Mutating a nanobody against a Geomonas WYL domain-containing protein

The target was a WYL domain-containing protein from Geomonas, possibly a single domain of it. The site spanned a helical surface and the strands and loops beside it, where the starting nanobody bound in the model through CDR1 and CDR3.

Target sequence: MATNKAEQIKEIVKASIWATPSVADQPSVRLVRWSVMQTTEGHQHFVGYNVDGREGRVSTEIQCFNPKTAQGLTRSGRIYQLVGPAGHDSDGLWVWNNLANARKLQWWDVTEEFQRLLRDEAE

Starting nanobody: QVQLQESGGGLVAAGGSLRLSCAASGNISGIAEMGWYRQAPGKERELVASITIDGGTNYADSVKGRFTISRDNAKNTVYLAMASLKPEDTAVYYCAAKLLLSDSPDGPDFIQERYWGQGTQVTVSS

Residues are numbered sequentially along each chain, without an antibody numbering scheme. Every structure and outcome here was computed, and none was confirmed by experiment. Each round began from the best design so far and was compared with it.

Round 1. G107Q and Q112K changed CDR3. G107 had made a backbone hydrogen bond to target R78, while Q112 paired backbones with target G56 and lay against target D91 and W94. The variant scored far below the start and was dropped. It had no reliable pose from which to read a cause.

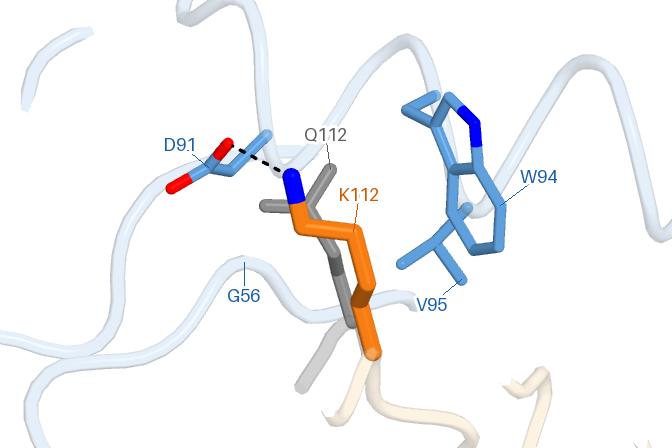
Q112K near target G56, D91, W94 and V95, with the old side chain gray, the new one orange and target residues blue. Here and below, any dashes link polar atoms that lie close in one sampled model; the description keeps to bonds found in a majority of the models.

Round 2. A32L replaced a CDR1 alanine resting on target W94, and G107Y replaced the CDR3 glycine bonded to target R78. Predicted binding was stronger, and both were carried forward. L32 reached target I9, W94 and N98, and Y107 lay against target T60, E61 and R75. The larger side chains probably buried more surface, though their shares could not be separated.

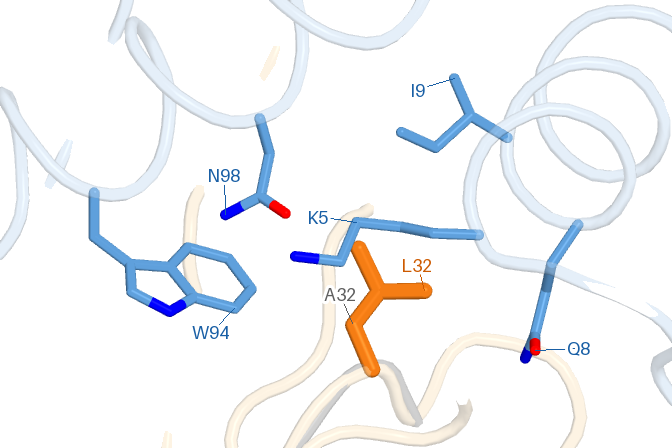
A32L near target I9, W94 and N98, with the old binder laid onto the new pose.

Round 3. P105A and Y107H altered CDR3 residues that had touched target W18 and target T60, E61 and R75, respectively. The variant scored about level and was not kept. A105 had no steady contact, H107 met target S76, and binder D103 gained a backbone hydrogen bond to target T20. The old contacts appeared replaceable.

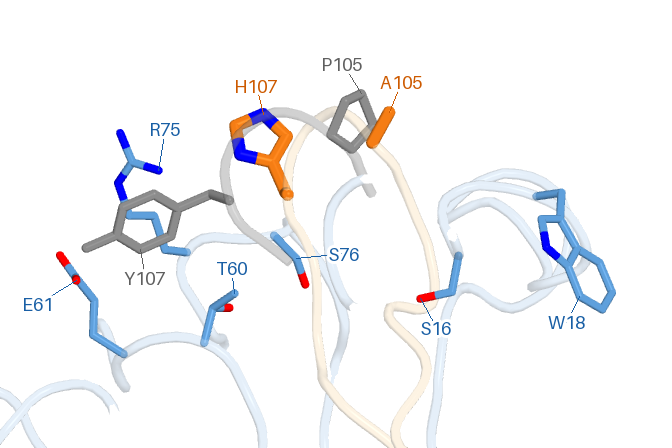
Y107H and P105A near target W18, T60, E61, R75 and S76.

Round 4. In CDR1, S29G removed a serine grazing target I12 and I17, and E33D shortened an acid hydrogen-bonded to target W94. Predicted binding hardly changed, so neither was retained. G29 still brushed I12, and D33 kept the bond to W94 and packed against it, suggesting that either acid could serve.

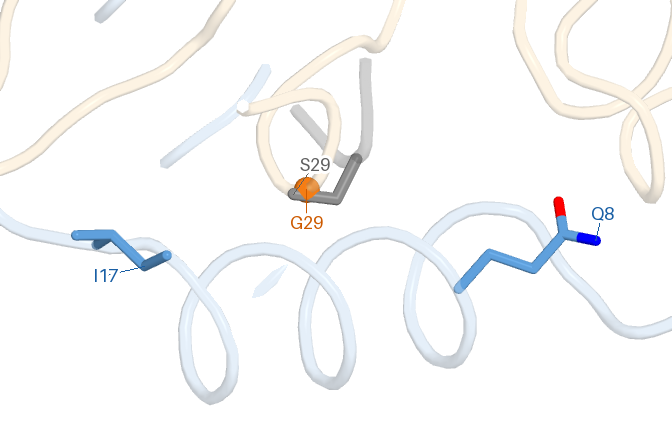
S29G near target Q8 and I17.

Round 5. I31V changed a CDR1 residue with no steady contact. F110S removed a CDR3 ring that sat against target V13 and L99, at a position pairing backbones with target V58. The pair scored below the best design so far and was set aside. The pose shifted, V31 stayed clear of the target, and S110 kept V58 and L99 but lost V13. A small polar group probably filled this hydrophobic patch poorly.

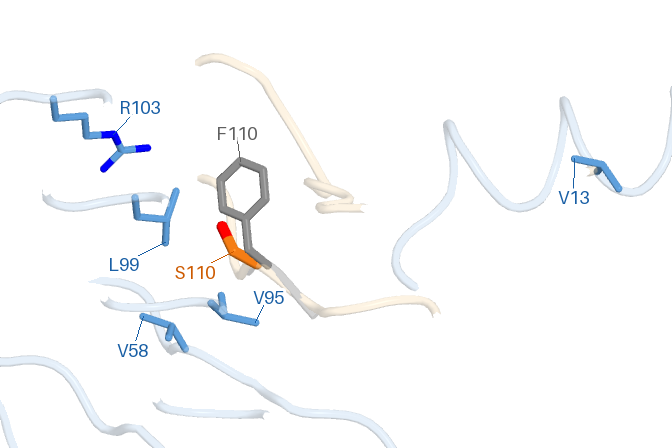
F110S near target V13, V58, V95, L99 and R103.

Round 6. S104Y and D109Q both fell in CDR3. S104 had touched target W18. D109 had formed salt bridges with target R57 and R78 and hydrogen bonds to target Y80 and the T60 backbone. Predicted binding was far weaker, and the pair was discarded. No dependable pose emerged. Neutralizing an acid between two arginines was a plausible cause, but the bulky tyrosine could also have contributed.

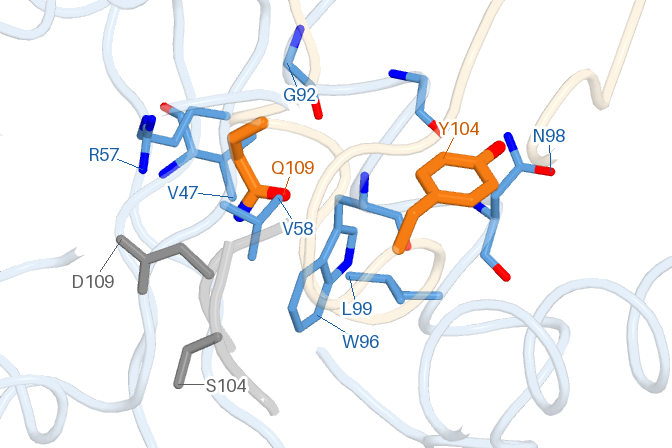
D109Q and S104Y, with the variant laid onto the earlier pose and target R57, V58, W94 and L99 drawn.

Round 7. G56I changed a CDR2 glycine with no steady contact, and E113R reversed the charge of a CDR3 residue that only brushed target A19. The variant scored above the best design so far and replaced it. Binder I56 remained off the target, while R113 formed a salt bridge with target E55. That charge pairing was the likelier explanation, although it was not tested alone.

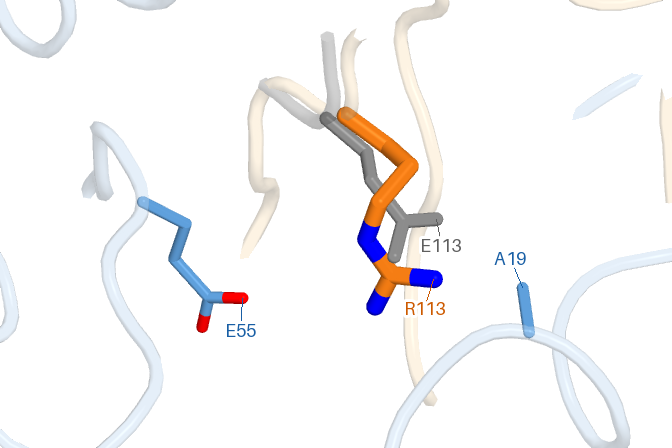
E113R near target A19 and E55.

Round 8. Y107G removed the CDR3 tyrosine lying on target R75, and R114F replaced the arginine salt-bridged to target D91. Predicted binding weakened, and both were dropped. Neither new residue held a steady contact. Glycine had no ring to pack, and phenylalanine had no polar group for D91, so either loss could have mattered.

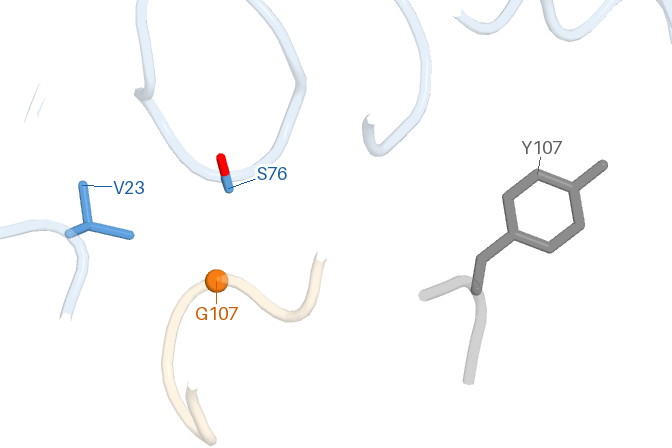
Y107G near target V23 and S76, with the old binder laid onto the new pose.

Round 9. Q112A trimmed the CDR3 residue touching target G56, D91 and W94, and R114Y replaced the salt-bridge partner of D91. The result scored about even and was not adopted. A112 preserved the backbone pairing with target G56 and the W94 contact. Y114 hydrogen-bonded to D91, which also gained a salt bridge from binder K98. These substitutes may have made up for the arginine.

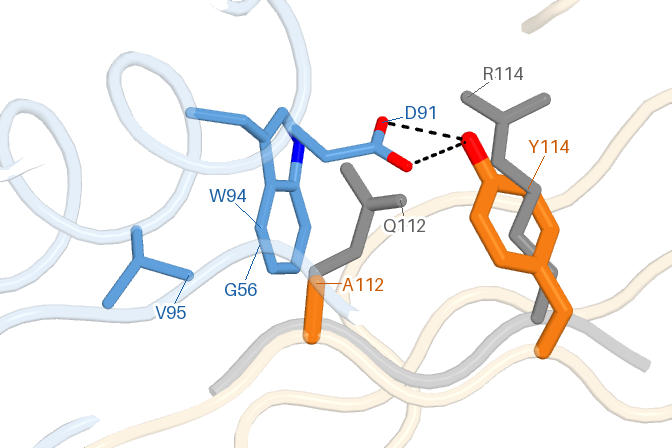
Q112A and R114Y near target G56, D91, W94 and V95.

Round 10. L100Q and F110Y added polar groups to CDR3. L100 had nestled among target I9, I12, W94 and V95, and F110 against target V13 and L99. The variant scored far below the best design so far and was abandoned. Its placement was uncertain, but burying an amide or a hydroxyl among these nonpolar residues was probably costly.

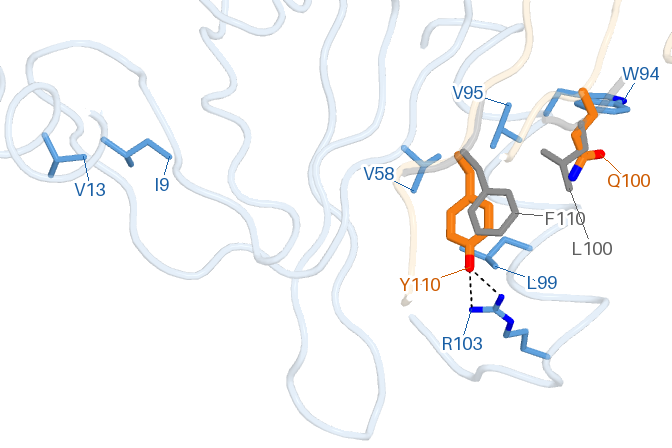
F110Y and L100Q near target I9, V13, W94, V95 and L99.

Round 11. K98D reversed the charge of a CDR3 lysine lying on target W94, and F110S again removed the ring from target V13 and L99. Predicted binding fell sharply, and neither was kept. No trustworthy pose remained. The drop exceeded that of round 5, hinting that an acid at binder position 98 added a penalty, perhaps through repulsion from target D91.

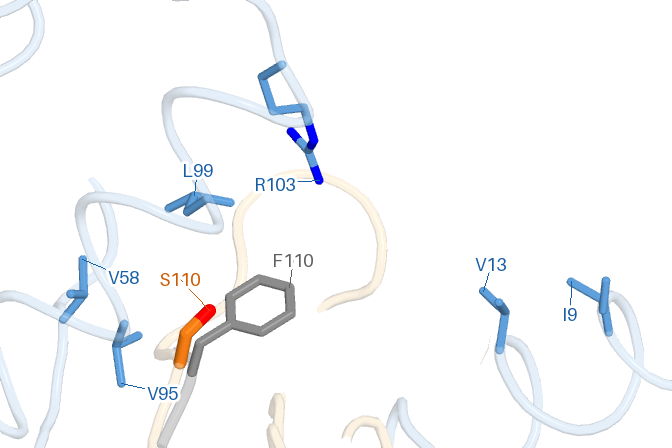
F110S near target I9, V13, V58, V95 and L99.

Round 12. G30L enlarged a CDR1 residue grazing target Q8 and I12, and P105E changed a CDR3 residue grazing target V13 and S16. The pair scored below the best design so far and was dropped. L30 met target S16 and E105 met target I17, but binder S29, I53 and L100 lost contacts with target Q8, K5 and I9, respectively. The new side chains may have disturbed the fit along that helix.

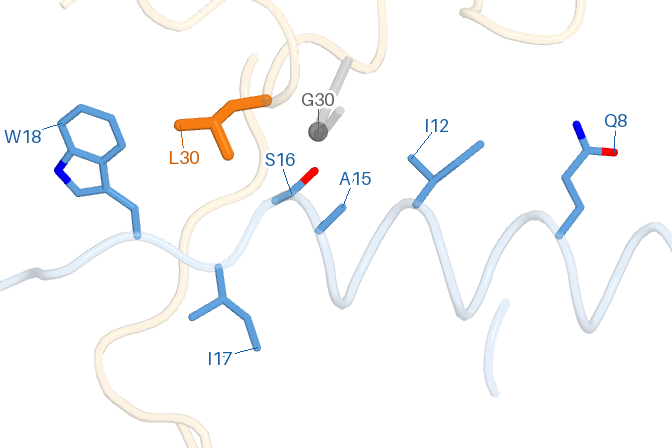
G30L near target Q8, I12, S16 and I17.

Round 13. D109L replaced the CDR3 acid held by target R57, R78, T60 and Y80, and F110V shrank its neighbor on target V13 and L99. Predicted binding was much weaker, so the pair was discarded. The model gave no reliable pose. Leucine could not form salt bridges and valine offered less packing surface, so both plausibly hurt.

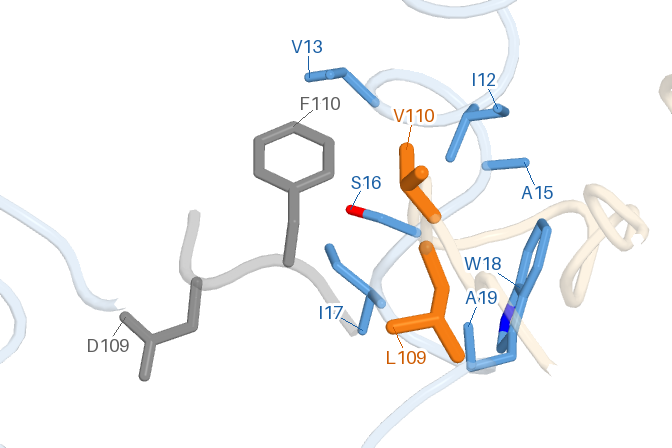
D109L and F110V, with the variant laid onto the earlier pose and target I12, V13, S16 and W18 drawn.

Round 14. In CDR3, Y107G took the ring off target R75, and Q112P changed the residue pairing backbones with target G56. The variant scored far below the best design so far and was not kept. No pose could be trusted. Since alanine had been tolerated at position 112, proline's missing backbone NH and restricted geometry were likely problems, alongside the lost tyrosine.

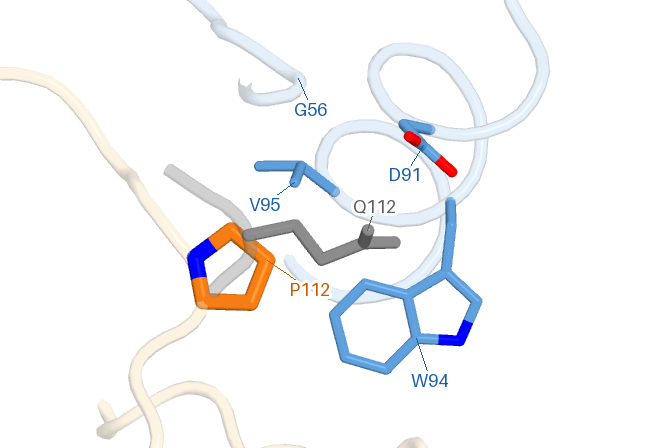
Q112P near target G56, D91, W94 and V95.

Round 15. D54S changed a CDR2 residue touching target K5, and I111V shortened a CDR3 residue lying on target T20, E55 and R57. Predicted binding was weaker, and both were set aside. Each kept its partners, but binder S29 and L32 lost target Q8, and binder I53 lost K5. Removing an acid beside that lysine may have loosened this edge, though the contacts did not settle it.

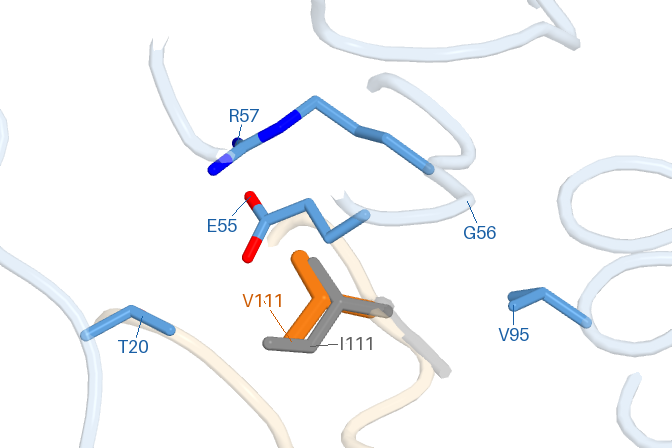
I111V near target T20, E55, G56 and R57.

Round 16. S102A and S104G removed two CDR3 hydroxyls. Both serines had brushed target V13 and S16, and S102 also grazed target I12, I17, A19 and T20. The variant scored above the best design so far and took its place. A102 packed against V13 and made a backbone hydrogen bond to S16, while G104 had no steady contact. Binder D103 gained a salt bridge to target R57 and a backbone hydrogen bond to target R78, suggesting that smaller neighbors let the loop settle.

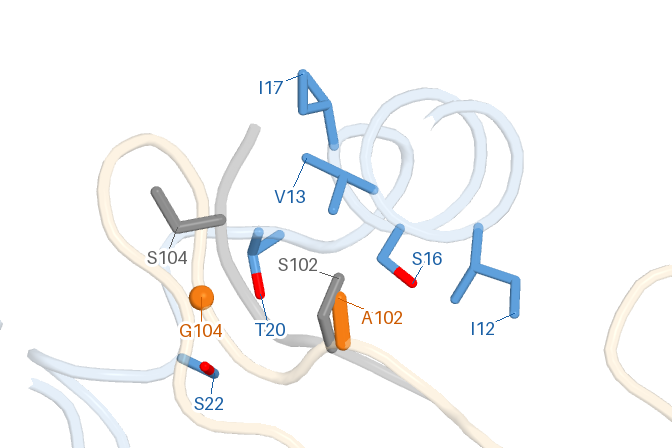
S102A and S104G near target I12, V13, S16, T20 and S22.

Round 17. K98M replaced the CDR3 lysine on target W94, and D103Y replaced an acid that bridged target R57 and R78 while sitting near the like-charged target E55. Predicted binding was far weaker, and the pair was dropped. M98 still lay on W94. Y103 touched target T20, P21 and R78 and hydrogen-bonded to target Q26, but this probably could not repay two lost salt bridges.

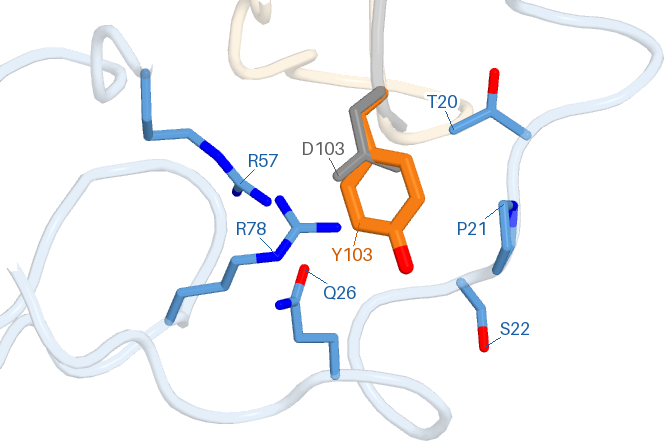
D103Y near target T20, P21, Q26, R57 and R78.

Round 18. L99A and L101R changed two CDR3 leucines that only skimmed target W94 and I12, respectively. The variant scored above the best design so far, and both were kept. The new residues made the same faint contacts, and a backbone hydrogen bond to target Q8 moved from binder S29 to G30. The contacts did not explain the gain.

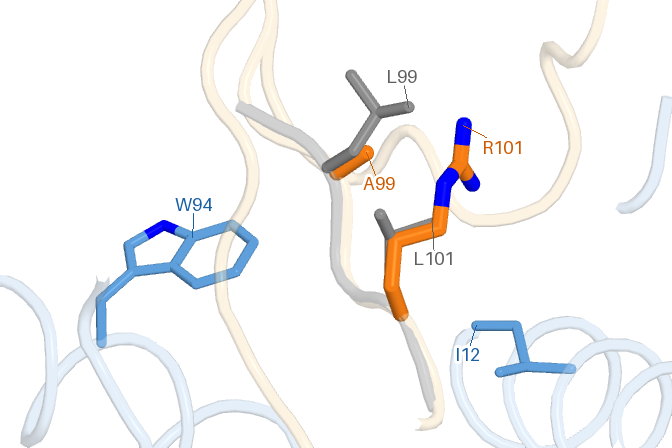
L101R and L99A near target I12 and W94.

The round 18 design was the best overall, with far stronger predicted binding than the start and a confidently modelled interface. It carried A32L, G56I, L99A, L101R, S102A, S104G, G107Y and E113R.

Final nanobody: QVQLQESGGGLVAAGGSLRLSCAASGNISGILEMGWYRQAPGKERELVASITIDGITNYADSVKGRFTISRDNAKNTVYLAMASLKPEDTAVYYCAAKALRADGPDYPDFIQRRYWGQGTQVTVSS

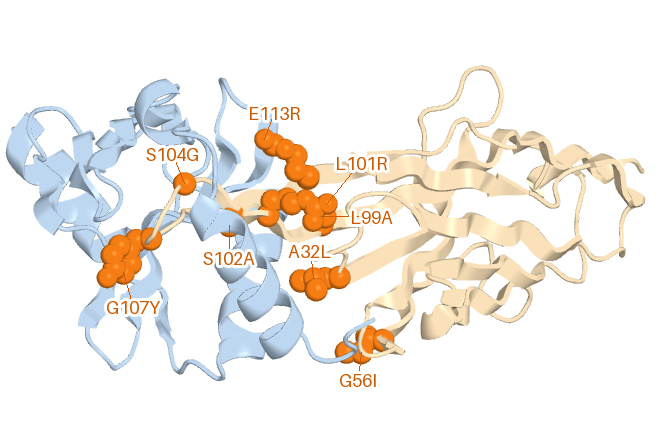
The final complex, with the target pale blue, the binder pale orange and side chains that differ from the start as orange spheres.

Mutations came in pairs, so preferences at single positions remained inferences. On the helical surface, the predictions favored nonpolar side chains: binder L32 and L100 around target W94, and F110 against target I9, V13 and L99. Beside it, they favored acids at binder positions 103 and 109, facing target R57 and R78, and backbone pairing from positions 110 and 112 to target V58 and G56.

Around that core, the predictions favored R113 opposite target E55, arginine or tyrosine at 114 for target D91, a ring at 107, an acid at 33 for target W94, and small residues at 102 and 104. They disfavored variants that neutralized position 103 or 109, made 100 polar, shrank or added polarity to F110, placed an acid at 98, or put proline at 112.